The target was bacterial translation initiation factor IF-3.

Target sequence: MALAKRSYKKENKQPINKFIKADKVRLISSSGEQLGIQSLDEALSIAKKESLDLVQLNDDKQTPVCKLMNYGKHLFDKKKQKSASKKKQKKTQVKEVKFRPGTEENDYQIKLKKITKFLGEGDKAKITMRFRGREMAHQNIGFELLKRVEEDLIGVGAVEQAPLSEGRQLVMLLSPSKTK

Starting minibinder sequence: GKRPLSEEDLRELEEIFDEVVREYENYEENFDLEDEDDNDVYDTYYSIIVVINRILFLDEIEDEAISWLLEMIEDIEWAMGERLYRRIRRFLLQ

Predicted complex (target, then binder):
Amino acid sequence: MALAKRSYKKENKQPINKFIKADKVRLISSSGEQLGIQSLDEALSIAKKESLDLVQLNDDKQTPVCKLMNYGKHLFDKKKQKSASKKKQKKTQVKEVKFRPGTEENDYQIKLKKITKFLGEGDKAKITMRFRGREMAHQNIGFELLKRVEEDLIGVGAVEQAPLSEGRQLVMLLSPSKTK
Amino acid sequence: GKRPLSEEDLRELEEIFDEVVREYENYEENFDLEDEDDNDVYDTYYSIIVVINRILFLDEIEDEAISWLLEMIEDIEWAMGERLYRRIRRFLLQ
């Protein structure tokens, strides 16, 4: 199985506090001390008293290992560290934005803002739309959608490559407009 | 500093929490989370959820949490629903 690329769920999505679904937990203190097995209610009471979160560390559903910590602070610090690392990157990138033939208006607007953000940062936007099964009969809808994207981005980006069919998908490439 | 939350504030924040979770789940469903930029938005939604969950768990709001939440919603304002963004901002600045 070539599943190495399928681990898209990250460790930062761990159950916390009331989302922990277990009767008992193996509790670890904020300093790393093992406090033994406790009921979920007892562990939550300790967390509240210490103004900490109860964070599940493993996938064991019978007696998960849980740690007391300020999880919000942990995630915020991690985000700041990640942002600092990205600031060191200084090369133009090509960022892909995927559409579907039936993209709903709300999702369309979010993706349009994403494209605008990429172009504003000096990156190119590769717009792709993949057709599946019956959708192949409706490729004209895809071309119309990409034309709408081009029209909605006038002044923000310029078409570097017009929409082209590549197998079962349409591809268009946008580059930043010359702006200040 | 810290301040306790009124019953009305807690109800408002619970509604905000539900809306954030809904937008978080929509983002997961409709975007490519292996893409670095999509994942950054997704992770930020999750961080907002965690911080709000802590506030609801403790029934009080800390100045640090306000600062963190304001920074995070600004970071993803472009992707967040405008109504939800304004609702969160209004709640935090009251």

All structures and binding effects described here came from computation, not from measurement.

The first mutant carried Asp40Trp, replacing a helix 2 aspartate that formed salt bridges with target Lys82 and Lys86. With this edit applied, predicted binding stayed about the same. The tryptophan lay against target Lys79, Lys82 and Ser83, so new packing may have offset the lost charge pairs. The starting design remained the incumbent.

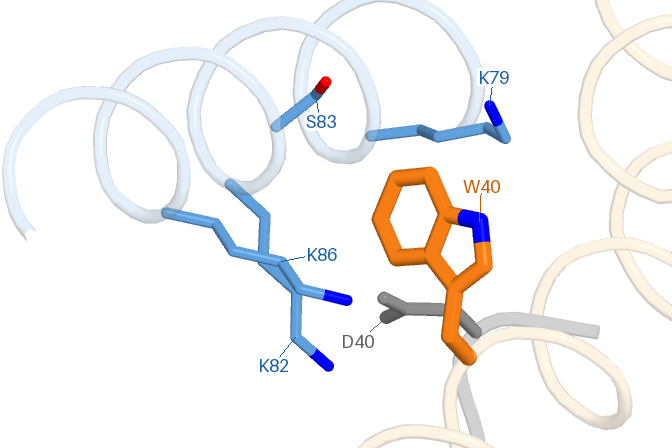
Asp40Trp (old side chain gray, new orange) is shown with target Lys79, Lys82, Ser83 and Lys86 (blue). These views use one predicted model apiece and draw its polar contacts as dashes; the discussion ignores those that don't recur across predictions.

Tyr42Gln+Glu71Leu changed a helix 2 tyrosine hydrogen-bonded to target Lys13 and a helix 3 glutamate that touched target Phe76 and paired with Lys80. Introducing both lowered predicted binding. Gln42 made no lasting contact, and Leu71 kept only Phe76. Either lost polar interaction could have been responsible.

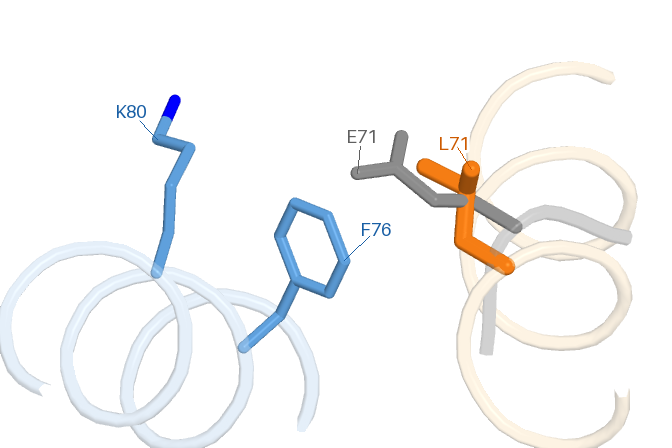
Glu71Leu is shown with target Phe76 and Lys80.

Asp37Glu lengthened a helix 2 acid that paired with target Lys95 and touched Phe118. Introduced into the incumbent, it produced essentially no change in computed binding. The glutamate kept Phe118 and paired with target Lys117 instead, apparently an even trade.

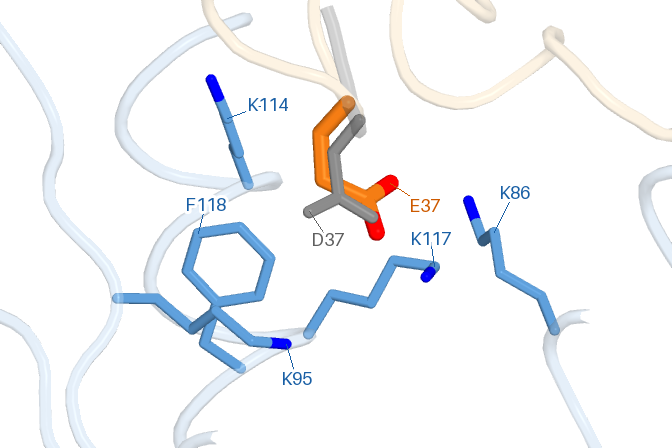
Asp37Glu is shown with target Lys95, Lys117 and Phe118.

Trp68Arg replaced a helix 3 ring resting on target Lys73 and Phe76. Swapping it in was predicted to leave a weaker binder. No reliable bound structure emerged, but a positive charge plausibly suited the neighborhood of Lys73 poorly.

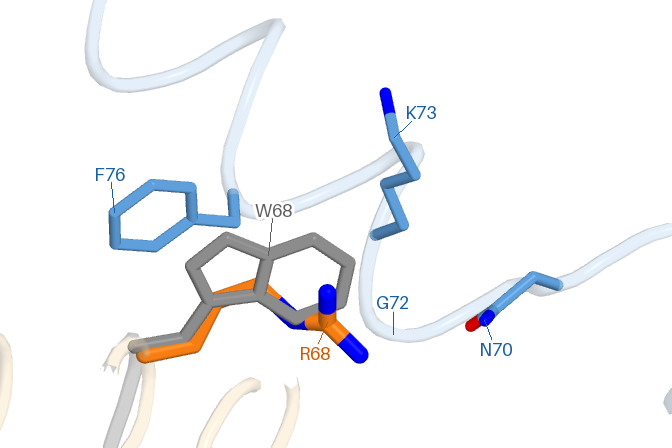
Trp68Arg is shown with target Lys73 and Phe76.

In Glu28Tyr+Tyr46Asp, the helix 1 glutamate had bonded to target Tyr8 and Lys13. The helix 2 tyrosine had nestled among target Asn12, Lys13, Tyr71 and Leu75, hydrogen-bonding to the Gln14 backbone. Our model suggested that the pair severely hindered recognition, and it could not place the binder confidently. A carboxylate in the ring's partly hydrophobic site was a likely cause, though neither edit was tested alone.

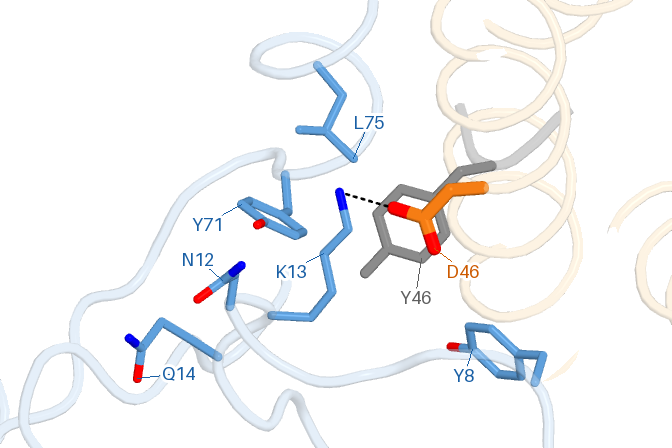
Tyr46Asp is shown with target Asn12, Lys13, Gln14, Tyr71 and Leu75.

Val50Phe enlarged a helix 2 residue seated against target Ile16, Tyr71 and Leu75. When it was applied, binding was expected to weaken. The bound arrangement was uncertain, and the ring may simply have been too big for the space.

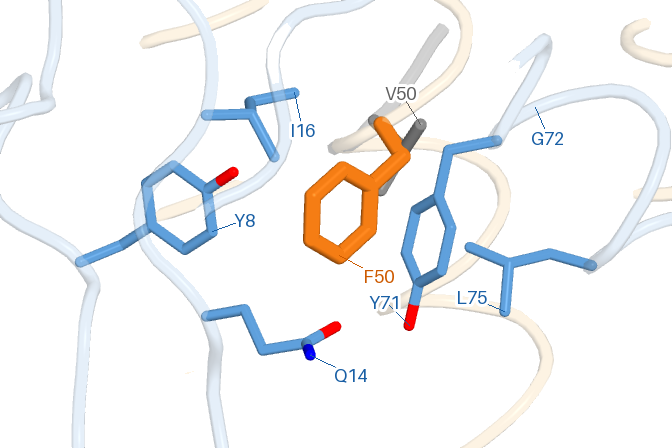
Val50Phe is shown with target Ile16, Tyr71 and Leu75.

Trp68Met revisited the tryptophan on target Lys73 and Phe76. Introducing it raised predicted binding, and this mutant became the incumbent. Methionine kept both partners and binder Glu64 reached Lys73, although binder Arg54 lost its salt bridge to target Asp53. A flexible nonpolar chain perhaps let the helices settle better than the rigid indole had.

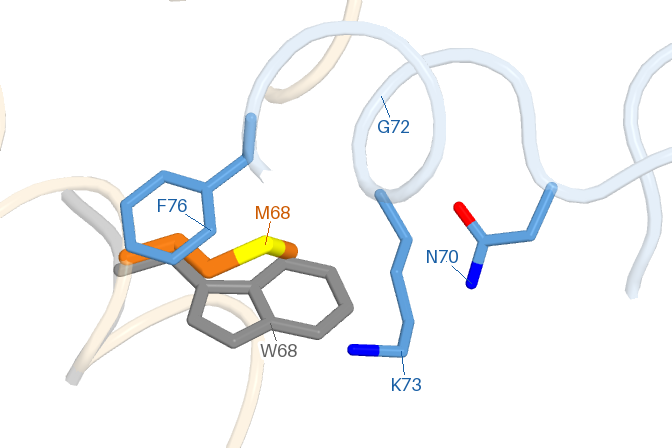
Trp68Met is shown with target Lys73 and Phe76.

Ser47Ile replaced a helix 2 serine that only grazed target Leu75. In the incumbent, it produced a gain in modelled binding and was carried forward. Isoleucine met target Leu75, Phe76 and Lys79, probably covering a hydrophobic patch that the small polar serine had left open.

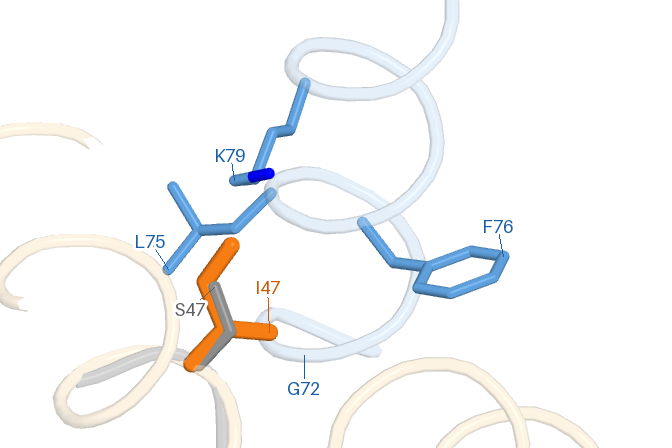
Ser47Ile is shown with target Leu75, Phe76 and Lys79.

Next came Asp9Glu+Glu60Lys+Met68Trp. Binder Asp9 had no stable partner, Glu60 brushed target Ser51, and Met68 lay on target Lys73 and Phe76. Swapping in all three left a weaker predicted binder. Neither Glu9 nor Lys60 held the target, while Trp68 kept methionine's partners. Undoing the earlier gain at position 68 was a plausible cause, but was not isolated here.

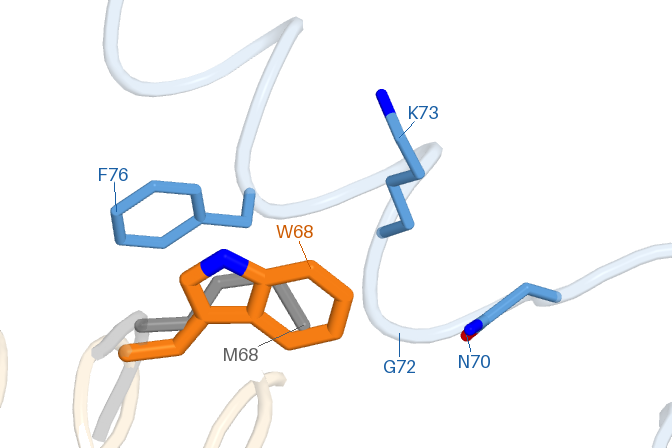
Met68Trp is shown with target Lys73 and Phe76.

Asp40Glu+Met68Trp combined the same reversal with lengthening an aspartate that by now paired with target Lys79. Our model suggested that this hindered recognition. Trp68 again touched target Lys73 and Phe76, but Glu40 lost the salt bridge and only skimmed target Ser83. Both edits may have contributed.

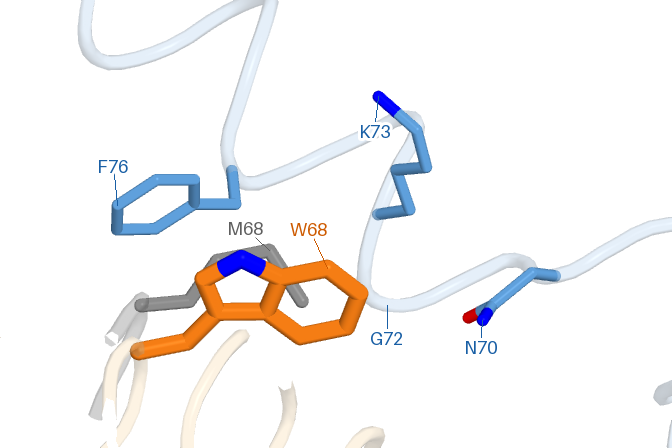
Met68Trp appears with target Asn70, Gly72, Lys73 and Phe76.

Leu58Ile+Trp78Tyr altered a helix 2 leucine on target Lys48 and Ser51 and a helix 3 tryptophan on target Lys113, Lys114 and Lys117. With both applied, binding was predicted to strengthen, giving a new incumbent. Ile58 kept only Ser51, and Tyr78 had no persistent partner. Contacts with target Asp107, Ile110 and Lys111 vanished, while binder Leu33 reached target Arg6 and binder Asp43 paired with target Lys9. Engaging the target's N-terminal segment may have helped, but the edited residues' own contacts did not explain the gain.

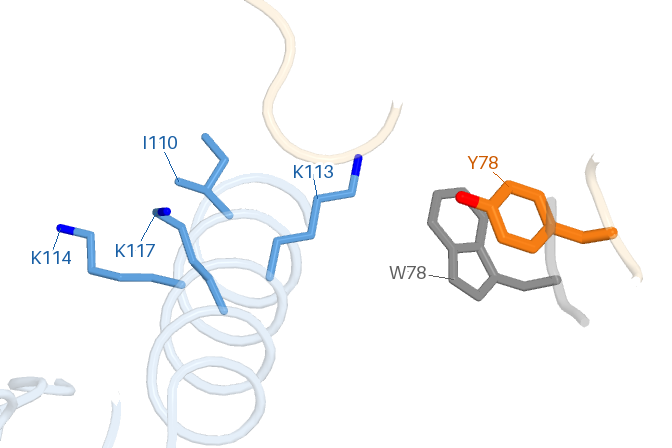
Trp78Tyr is shown with target Lys113, Lys114 and Lys117.

Met68Trp was then tried alone, at the methionine on target Lys73 and Phe76. Introducing it lowered computed binding. Tryptophan touched the same pair, but binder Asp40 and Thr44 lost their polar bonds to target Lys79, which paired with binder Asp75 instead. The bulky ring seemed to exact its cost elsewhere in the interface.

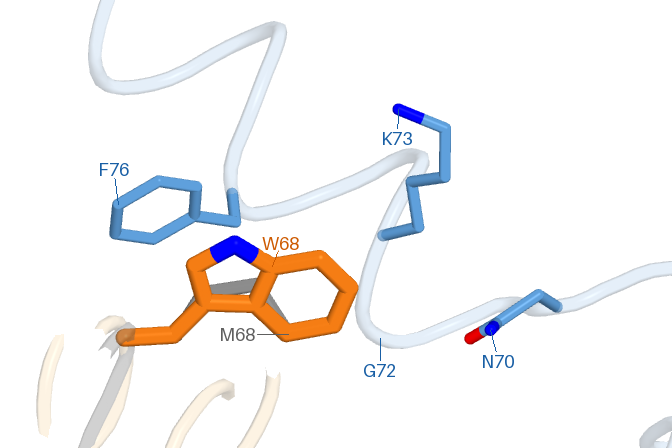
Met68Trp is shown with target Lys73 and Phe76, the old binder overlaid on the new pose.

In Asn30Trp+Tyr42Val+Ile47Asp, the asparagine had no regular contact, the tyrosine touched target Lys13, and the isoleucine covered target Leu75, Phe76 and Lys79. Introduced into the incumbent, the trio produced a large predicted loss in binding. No trustworthy complex resulted. Burying a charge against Leu75 and Phe76 was probably costly, though the other edits could have shared the blame.

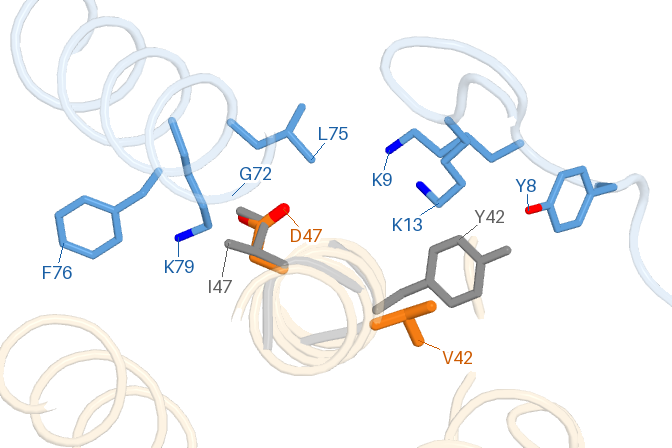
Ile47Asp and Tyr42Val are shown with target Lys13, Leu75, Phe76 and Lys79, the mutant overlaid on the earlier pose.

Phe57Tyr added a hydroxyl to a helix 2 ring lodged among target Asn17, Leu44, Ala47 and Lys48. The swap was expected to leave a weaker binder. The binder shifted, Tyr57 retained only Lys48, and binder Asn53 lost its hydrogen bond to Asn17. This largely nonpolar pocket apparently could not accommodate the hydroxyl.

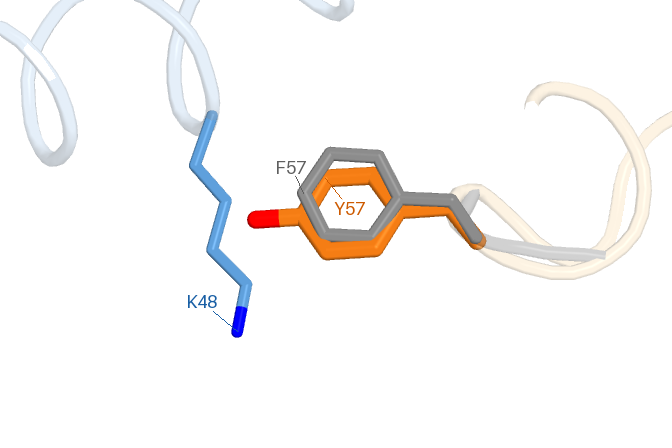
Phe57Tyr is shown with target Lys48, the old binder overlaid on the new pose.

Val50Leu extended the valine, then touching target Ile16, Tyr71 and Gly72. Our model suggested that it impaired recognition. Leucine lost Ile16, and binder Asn53 again parted from target Asn17. Together with the phenylalanine result, this implied a site with little spare room.

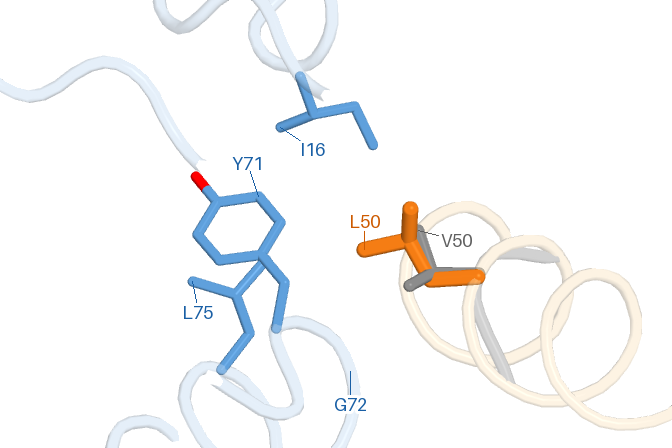
Val50Leu is shown with target Ile16, Tyr71 and Gly72, the old binder overlaid on the new pose.

Asn30Lys+Asp43Val changed an unengaged helix 1 asparagine and the helix 2 aspartate paired with target Lys9. When both were applied, predicted binding persisted roughly unchanged, and the incumbent stayed. Lys30 found no partner and Val43 scarcely reached target Lys79, suggesting that the salt bridge had been worth little.

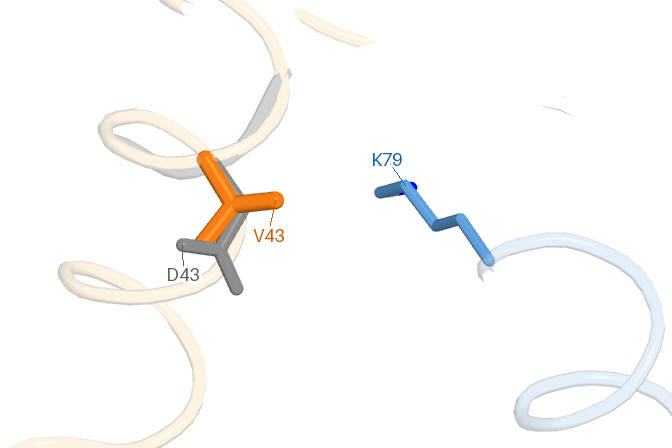
Asp43Val is shown with target Lys79, the old binder overlaid on the new pose.

Phe31Tyr edited a loop residue that no longer held the target. Introducing it left modelled binding about level, and it was not kept. Tyr31 leaned on target Arg6 while binder Asp43 lost target Lys9, changes that were perhaps minor or offsetting.

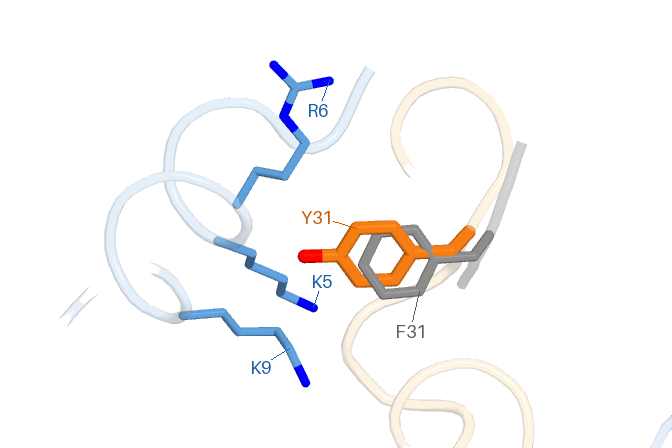
Phe31Tyr is shown with target Lys5, Arg6 and Lys9, the old binder overlaid on the new pose.

In Phe31Leu+Asn39Leu+Tyr78Asp, neither aromatic residue had a steady partner, and the helix 2 asparagine just brushed target Lys9. Introduced into the incumbent, these edits produced a predicted gain in binding and were kept. The binder shifted: Leu31 made a backbone hydrogen bond to target Lys5 and packed against Tyr8 and Lys9, Leu39 also met Tyr8, and Asp78 stayed unengaged. Nonpolar packing around target Tyr8 was a likely reason, although no edit could be credited alone.

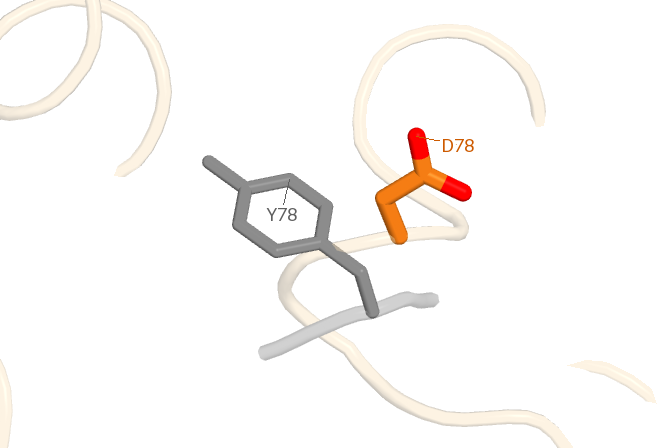
Tyr78Asp is shown with no target residue near enough to draw.

That mutant was the best overall, predicted to bind far better than the start, and carried Phe31Leu+Asn39Leu+Ser47Ile+Leu58Ile+Trp68Met+Trp78Asp.

Final sequence: GKRPLSEEDLRELEEIFDEVVREYENYEENLDLEDEDDLDVYDTYYIIIVVINRILFIDEIEDEAISMLLEMIEDIEDAMGERLYRRIRRFLLQ

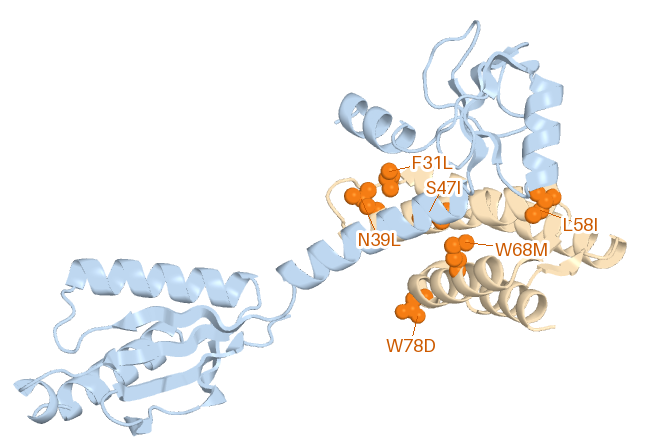
The final complex is shown with the target pale blue, the binder pale orange and side chains differing from the start as orange spheres.

The predictions favored a closely fitted hydrophobic face on binder helix 2: Tyr46 against target Lys13 and Leu75, a branched nonpolar Ile47 over target Leu75 and Phe76, a small Val50 at target Tyr71 and Gly72, and an unsubstituted Phe57 ring by target Leu44 and Ala47. Beside it, they favored flexible Met68 on target Lys73 and Phe76 and, less certainly, leucines at binder positions 31 and 39 around target Tyr8. Binder acids at 36, 40, 64 and 71 paired with the target's lysines, although some salt bridges appeared dispensable, as did a large ring at binder position 78. The predictions argued against enlarging Val50, adding a hydroxyl to Phe57, placing tryptophan or arginine at 68, and replacing Tyr42 and Glu71 together. The largest predicted losses came from combinations that put aspartate at binder position 46 or 47.